A phenylalanine stands on a loop at one edge of this site, beside strands that carry aromatic and aliphatic side chains and are bordered by acidic loops. The target is a DUF1934 domain-containing protein from Catonella, possibly one domain of it, and the binder is a 63-residue minibinder. All structures and binding effects here are computed, and none has been measured.

Target sequence: MNKNVKVSLSSYQKTDSGAEEIKVSAPGTYSLINGRHFVKYNEKTDDGKENKVLLKFEEKLLEMTKSGEAASTLVFEEGIKTEGSYRTPFGAFIITTDTKKLDVKIGKKNIFINLEYKLAIDGEFVADCKIYIELMF

Starting binder: MSEIERRIERLRREADPEDAEYALEELRDSLKYPPHPNSIRYYILRYRIKEALREVRARRRRR

Modelled complex:
């Protein structure tokens, strides 16, 4: 059921302070269950730790869950603003993702995901984000 | 709880708003880029620094 996959992710974030691009390349596992795609991989962070990432997606819906130091779940559905909360010892924050584009292309040996969204915290815009993911089997 | 989050809270309470503003600006600048894609913690930290700066700058303008 599970298959090995190579995850290549390019992430571009633009804020009022400038723009940054982050690239991740990692091995992972892939499964397809009842029309939903599941990808698990680990990503390294600047502080030498790792986040465990779970991608759940279908043609028009993507959910990215990260566990580790700052656990979070973000949900993306094209043309939809989604809200979640992010709790810290200092309080809870409402995170809004305003998904502008979600394009999932499934090929024989690749899956391509093109995601564009706006991120807001407690109603204040903080970033324009673009993410391109290639899954290679 | 991270040391960065504790430092933001201490600086919000700093009696000298000029010192607080300087230290908050240095802290903001030390967070140049997110440590990984979709780092919600990074964006929250920058948001909290911006919030603290607004508060401290308002204190500087009041007499």
């Amino acid at each position: 059921m599970n298959k090995n996959v190579k995850v290549s992710l390019s992430s571009y974030q633009k804020t009022d302070s400038g723009a940054e691009e982050i690239k991740v390349s990692a091995p992972g596992t892939y499964s397809l269950i009842n029309g939903r795609h599941f990808v698990k991989y680990n990503e390294k962070t600047d502080d030498g730790k790792e986040n465990k990432v779970l991608l759940k997606f279908e043609e028009k819906l993507l959910e990215m869950t990260k566990s580790g130091e700052a656990a979070s779940t973000l949900v993306f559905e094209e043309g939809i603003k989604t809200e979640g909360s992010y709790r810290t010892p200092f309080g809870a924050f409402i995170i809004t993702t305003d998904t502008k584009k979600l394009d999932v292309k499934i090929g024989k040996k690749n899956i391509f995901i093109n995601l564009e969204y706006k991120l807001a915290i407690d109603g204040e815009f903080v970033a324009d984000c673009k993410i391109y993911i290639e899954l290679m089997f | 709880m991270s040391e960065i989050e504790r430092r933001i809270e201490r600086l919000r309470r700093e009696a000298d708003p000029e010192d607080a503003e300087y230290a908050l600006e240095e802290l903001r600048d030390s967070l140049k880029y997110p440590p990984h894609p979709n780092s919600i913690r990074y964006y929250i930290l920058r948001y909290r620094i911006k919030e603290a700066l607004r508060e401290v700058r308002a204190r500087r303008r009041r007499r």

The binder lays helix 3 across the target's strands, with the preceding loop near the target's Ile22 and Glu43, and helix 1 against the target's Phe90. Each candidate is built on the best design so far, the template. Changes always refer to the binder, and the contact partners named are the target's.

## Candidate 1

Met1Trp + Ile40Lys alters the N-terminus, which touches Pro89 and Phe90, and a helix 3 residue nestled among Ser72, Leu74, Tyr86, Ile95 and Leu119. When these changes enter the template, predicted binding weakens. No reliable complex emerges. Burying a charge in that greasy patch is the likelier cause, though the tryptophan may contribute.

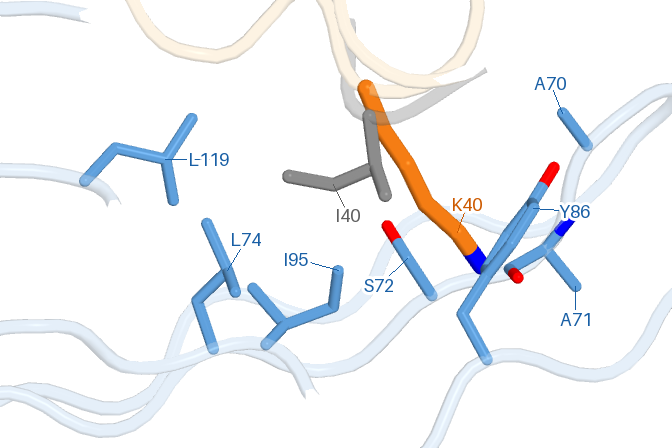
Ile40Lys laid onto the template's pose near Leu74, Tyr86 and Ile95, with the old side chain gray, the new one orange and target residues blue. Throughout, dashed lines are the polar contacts of just the one model drawn; the description keeps to bonds found in a majority of the models.

## Candidate 2

Tyr33Asp + Pro34Leu + His36Gln reworks the loop, where Tyr33 touches Glu20, Pro34 touches Glu20 and Ile22, and His36 hydrogen-bonds to Glu43, Asn51 and Lys66. The computed verdict is destabilizing for binding. The binder's placement becomes uncertain, perhaps because an aspartate now faces Glu20 while the loop loses a stiffening proline.

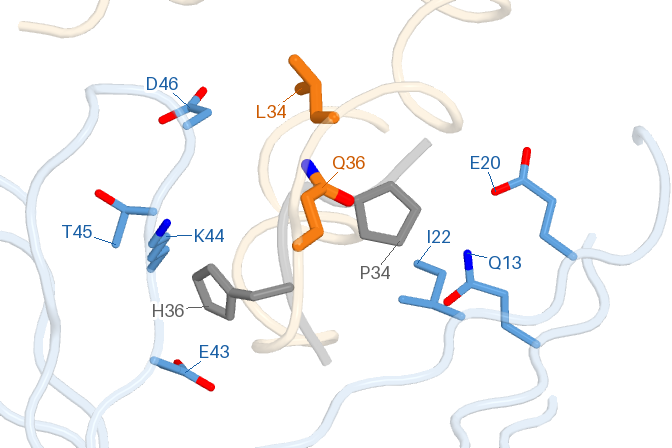
His36Gln and Pro34Leu with the target's Glu20, Ile22 and Glu43.

## Candidate 3

Three changes are made along helix 3, Ile40Met + Arg41Val + Arg54Glu. Ile40 fills the hydrophobic patch, Arg41 touches Ala70, and Arg54 forms a salt bridge with Glu124. The predicted outcome is a decline, with no dependable pose. Turning that salt bridge into a pair of acids is a plausible, though unisolated, cause.

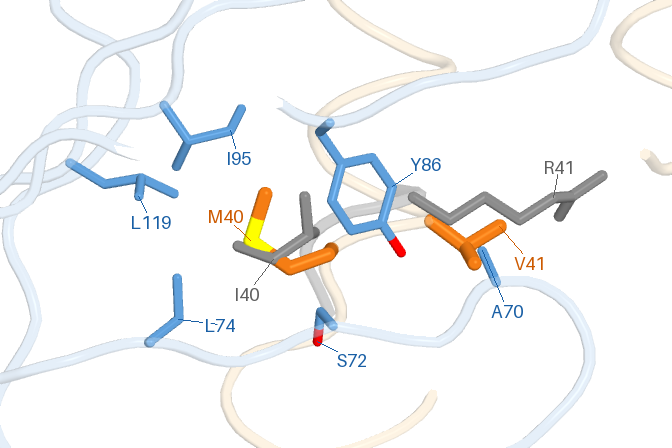
Ile40Met and Arg41Val near the target's Ala70, Leu74 and Tyr86.

## Candidate 4

Glu5Tyr + His36Thr + Tyr43Met replaces a helix 1 contact with Phe90, the loop histidine, and a helix 3 ring lying against Gln13, Leu119, Val126 and Ala127. Predicted binding strength seems level with the template. Tyr5 touches Thr88 and Phe90, Thr36 keeps the hydrogen bond to Glu43, and Met43 retains Leu119 and Val126. Neither the full histidine network nor the ring at 43 appears essential.

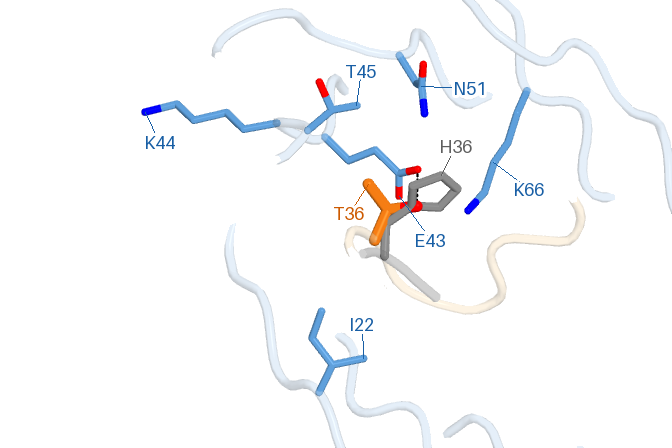
His36Thr with the target's Glu43, Thr45, Asn51 and Lys66.

## Candidate 5

Pro35Lys + His36Glu + Pro37Tyr returns to the loop. Beside the histidine, Pro35 touches Asp46, while Pro37 rests on Leu9, Ser11, Ile22 and Val24. The short version is likely no change in predicted binding. Tyr37 reaches further, to Met64 and Ile131, and hydrogen-bonds to the target's Tyr41. However, Glu36 sits near the like-charged Asp46, and the binder's Ile40 loses Leu74 and Ile95, so gains and losses may cancel.

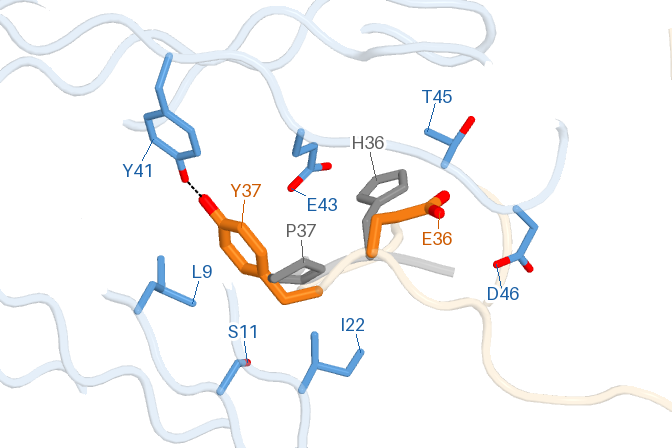
Pro37Tyr and His36Glu with the target's Ile22, Tyr41, Glu43 and Asp46.

## Candidate 6

Pro34Ile + Pro35Glu + His36Ile removes loop contacts ranging from Glu20 and Ile22 to Glu43 and Asp46. This candidate behaves as a compromised binder in the prediction. It finds no settled position. An acid beside Asp46, a side chain at 36 that cannot hydrogen-bond, and the loss of both prolines could each be responsible.

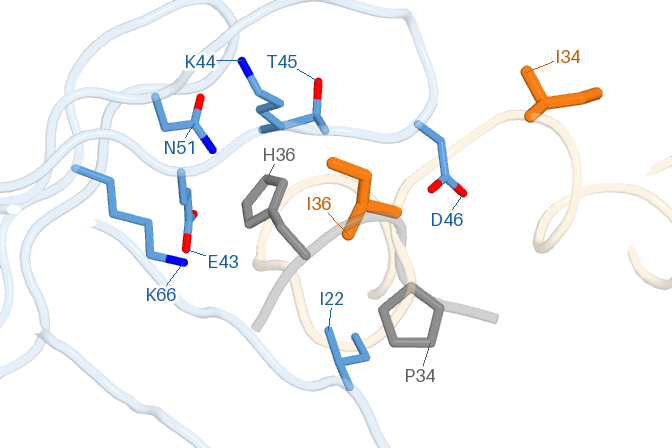
His36Ile and Pro34Ile laid onto the template's pose near the target's Ile22, Glu43 and Asp46.

## Candidate 7

Met1Phe + Pro37Thr + Ile44Leu alters the terminal contact with Phe90, the proline against Ile22 and Val24, and a helix 3 residue touching Tyr86, Phe93 and Ile95. With these introduced, modelled binding is weakened and the pose becomes unreliable. Leucine is as greasy as isoleucine, so any penalty at 44 would probably come from shape.

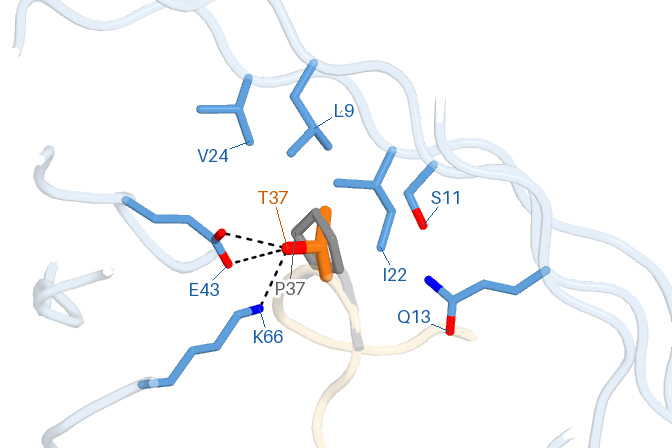
Pro37Thr with the target's Leu9, Ser11, Ile22 and Val24.

## Candidate 8

Arg6His + Tyr43Trp changes a helix 1 residue touching Phe90 and enlarges the ring over Leu119 and Val126. The computed verdict is neutral for binding. His6 makes no lasting contact, while Trp43 keeps the tyrosine's partners and adds Thr15. The binder's Ile40 loses Leu119, so the extra bulk may only redistribute the packing.

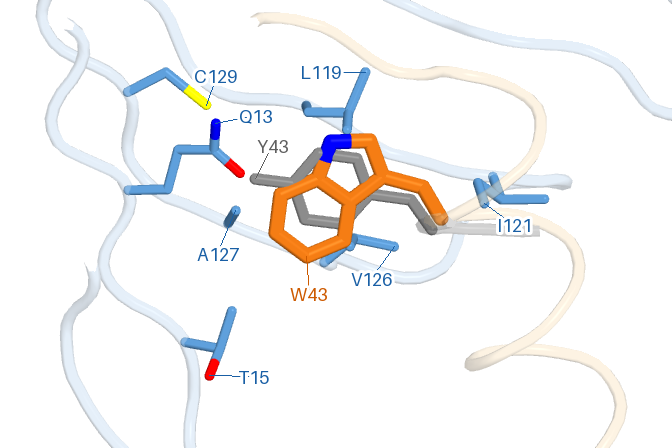
Tyr43Trp among the target's Gln13, Thr15, Leu119 and Val126.

## Candidate 9

The binder receives Arg6Lys + Asn38Lys + Lys50Pro. Arg6 touches Phe90, the loop's Asn38 contacts Met64 and Leu74 and hydrogen-bonds to Tyr117, and Lys50 pairs with Asp16 and Glu124. The predicted outcome is a decline, leaving no trustworthy complex. Proline would remove those salt bridges and probably distort helix 3, and Lys38 may be repelled by the target's Lys66.

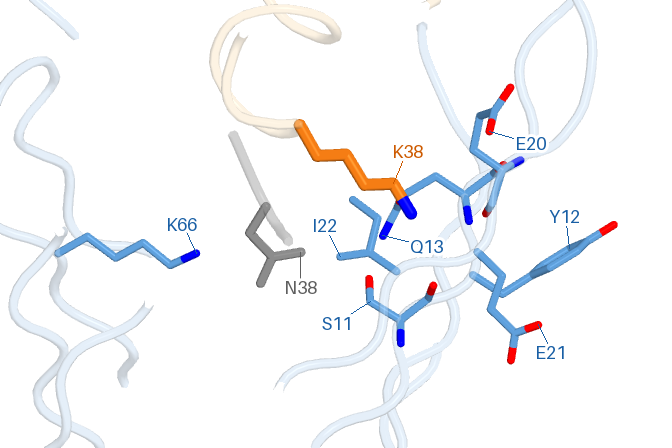
Asn38Lys laid onto the template's pose near the target's Ser11, Gln13 and Lys66.

## Candidate 10

Glu5Lys + Pro35Lys + Tyr47Phe changes contacts with Phe90 and Asp46, and removes the hydroxyl from a helix 3 ring touching Phe93, Ile121 and Glu124. Predicted binding seems weaker than the template's, and the docking is uncertain. Lys35 was tolerated in candidate 5, which tentatively shifts suspicion to the other two changes.

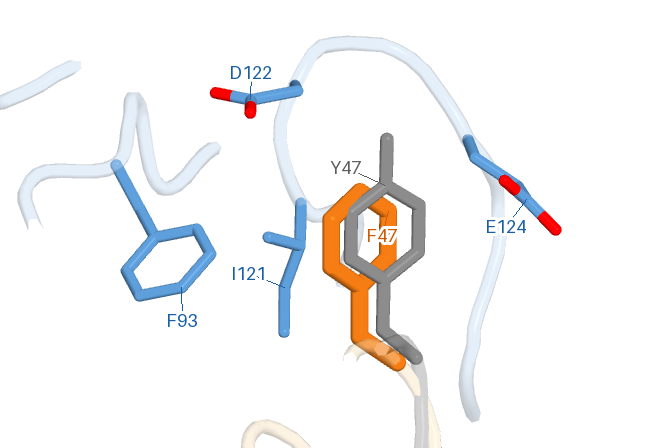
Tyr47Phe with the target's Phe93, Ile121 and Glu124.

## Candidate 11

Pro34Arg + Asn38Asp + Tyr43Leu replaces the proline against Glu20 and Ile22, the asparagine bonded to Tyr117, and the ring over Leu119 and Val126. In short, the prediction is better binding, and this becomes the template.

The pose shifts. Asp38 forms a salt bridge with Lys66, although it also lies near Glu43. Leu43 keeps the tyrosine's partners, and Arg34 only grazes Asp46. The binder's Tyr42 now meets Glu20, while its His36 lets go of Glu43. The new charge pair and a more compact side chain at 43 could both help, but neither is tested alone.

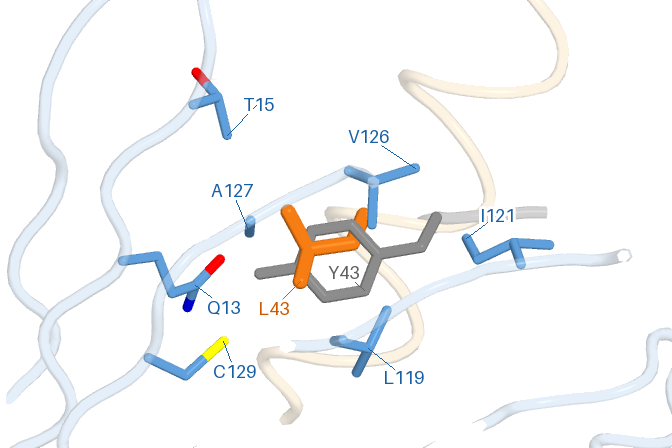
Tyr43Leu among the target's Gln13, Leu119, Val126 and Ala127.

## Candidate 12

Arg6Glu + Arg34Lys + Ile40Val alters the contact with Phe90, the marginal one with Asp46, and the isoleucine that now touches Leu74 and Tyr86. The candidate is modelled as equivalent to the template. Neither Glu6 nor Lys34 holds a steady contact. Val40 keeps only Tyr86, but the binder's Ser39 gains hydrogen bonds to Gln13, which may compensate.

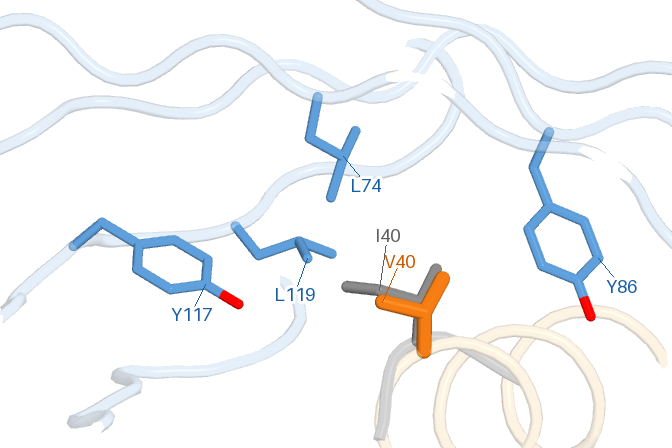
Ile40Val with the target's Leu74, Tyr86 and Leu119.

## Candidate 13

Ile40Ser + Ile44Leu changes neighbouring turns of helix 3, where Ile40 touches Leu74 and Tyr86, and Ile44 touches Tyr86, Phe93 and Ile121. When the pair is introduced, predicted binding weakens greatly, and no credible pose remains. A small polar serine probably leaves the hydrophobic patch uncovered. Leu44 also appeared in candidate 7, so it may share the blame.

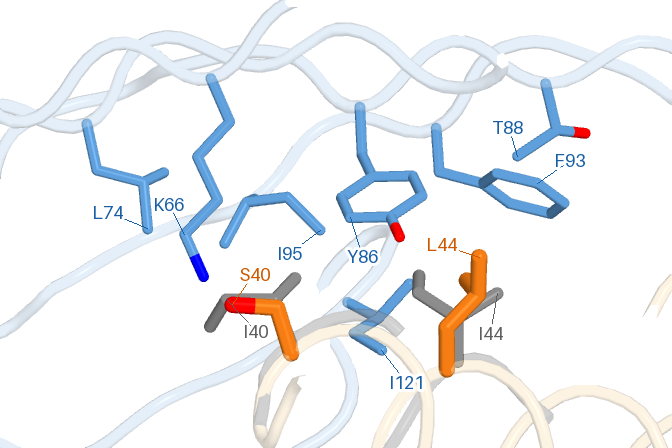
Ile44Leu and Ile40Ser near the target's Leu74, Tyr86 and Phe93.

## Candidate 14

Glu5Met + Tyr33Leu replaces the acid against Phe90 and a loop tyrosine that has no stable partner in this template. The computed verdict is strongly stabilizing for binding, and both changes are carried forward.

Met5 touches both Phe90 and Phe93, and a flexible nonpolar chain should suit those rings better than a carboxylate. The binder's Met1 gains Tyr86, and its Pro37 trades Thr45 for Ile22 and Val24. Leu33 has no steady contact, so the contacts favor methionine as the explanation, although an indirect effect on the loop remains possible.

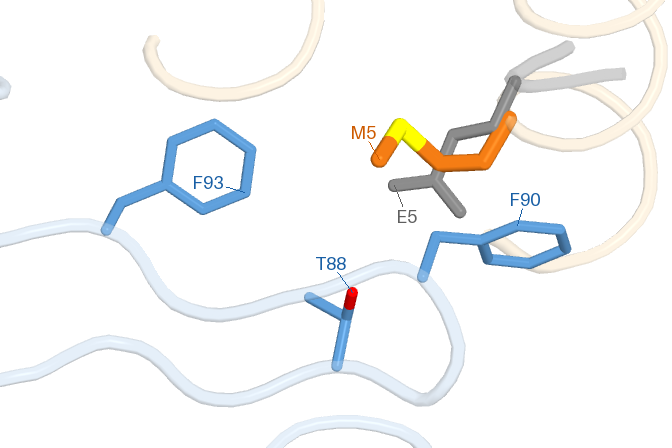
Glu5Met with the target's Thr88, Phe90 and Phe93.

## Candidate 15

Two changes are made in helix 3, Tyr42Phe + Arg46Ser. Tyr42 hydrogen-bonds to Glu20, while Arg46 touches Thr15, pairs with Asp16 and hydrogen-bonds to Ser17. The predicted outcome is a steep decline. Phe42 only brushes Gln13 and Glu20, and Ser46 has no lasting partner. Losing both polar anchors on this side of the site probably explains the result.

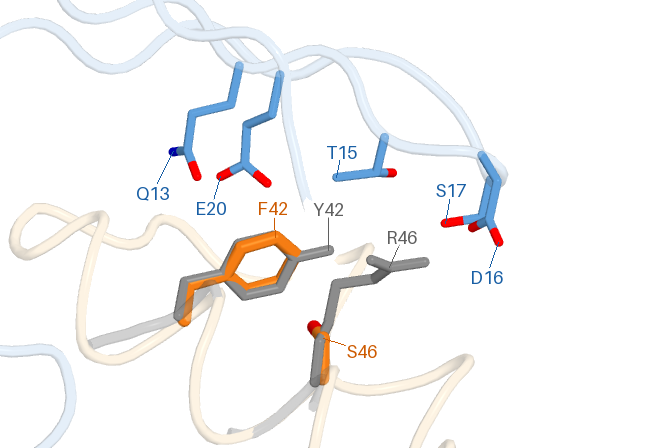
Arg46Ser and Tyr42Phe with the target's Asp16, Ser17 and Glu20.

## Candidate 16

Arg46Leu + Arg54Met swaps the arginines paired with Asp16 and Glu124 for nonpolar residues. Predicted binding strength seems far below the template's, with no well-defined complex. Neither replacement can pair with an acid. Together with candidates 3 and 15, this suggests that these charges matter, though neither arginine is ever changed alone.

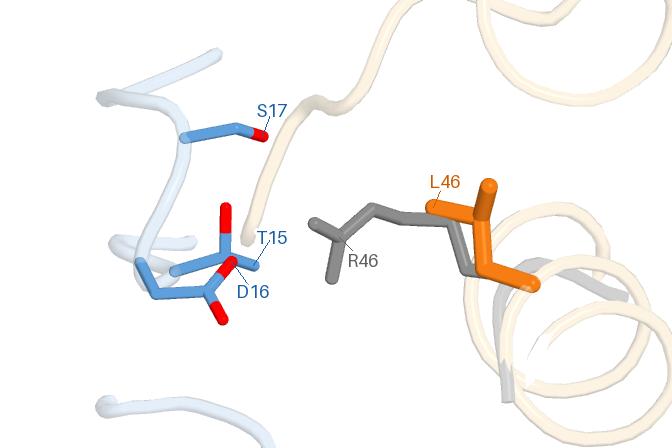
Arg46Leu laid onto the template's pose beside the target's Thr15, Asp16 and Ser17.

## Candidate 17

Pro35Asp + Ile40Leu changes a proline in faint contact with Ile22 and Asp46, and the isoleucine against Leu74 and Tyr86. The short version is likely better predicted binding, and the candidate becomes the template.

Leu40 keeps the same partners, and Asp35 scarcely meets Asp46, so their own contacts do not explain the gain. Elsewhere, the binder's Leu33 settles against Gln13 and Glu20, with a backbone hydrogen bond to the latter, while its Arg34 loses a salt bridge to Asp46. A rearranged loop may be responsible.

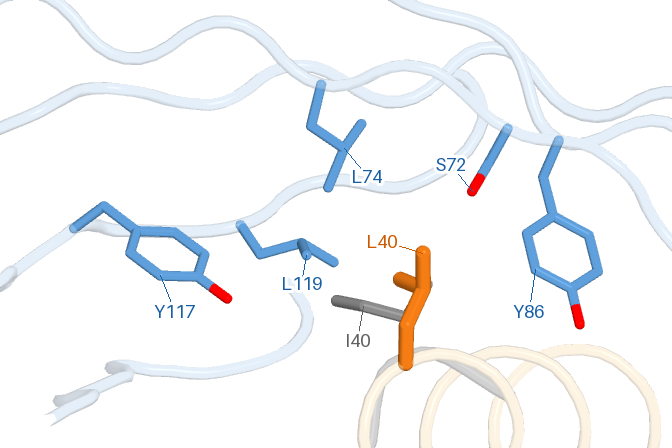
Ile40Leu with the target's Leu74, Tyr86 and Leu119.

## What the target wants

The best design is candidate 17, which carries Glu5Met + Tyr33Leu + Pro34Arg + Pro35Asp + Asn38Asp + Ile40Leu + Tyr43Leu. It is predicted to bind far better than the start, with a confidently modelled interface.

Final binder: MSEIMRRIERLRREADPEDAEYALEELRDSLKLRDHPDSLRYLILRYRIKEALREVRARRRRR

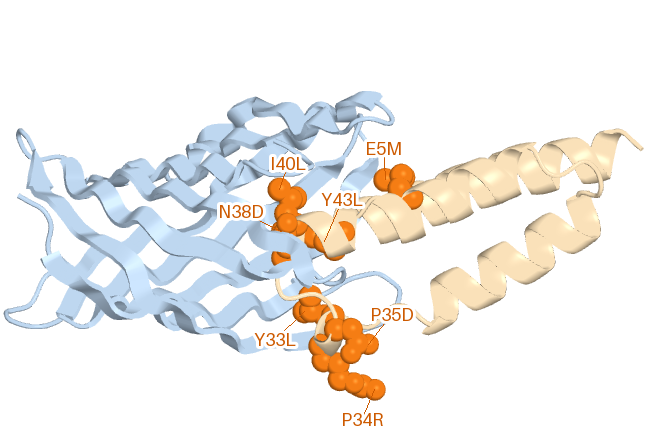
The whole final complex, with the target pale blue, the binder pale orange and side chains that differ from the start as orange spheres.

The predictions favor a hydrophobic face on helix 3. Binder position 40 suits a branched aliphatic residue against Leu74 and Tyr86, and position 43 suits leucine over Leu119 and Val126, though methionine and tryptophan appear tolerated. Ile44 and Tyr47 cover Phe93 and Ile121, and are best retained. On helix 1, methionine at 5 is favored against Phe90, while position 6 is more permissive.

Around that core, the predictions favor partners for the target's charges: Arg46 and Lys50 for Asp16, Arg54 for Glu124, the Tyr42 hydroxyl for Glu20, and Asp38 for Lys66. The loop accepts some variation, with Leu33 finishing against the strand around Glu20.

The changes to avoid, each seen only in combination, are charged or small polar residues at 40, leucine at 44, proline within helix 3, and removal of the basic side chains facing the target's acids.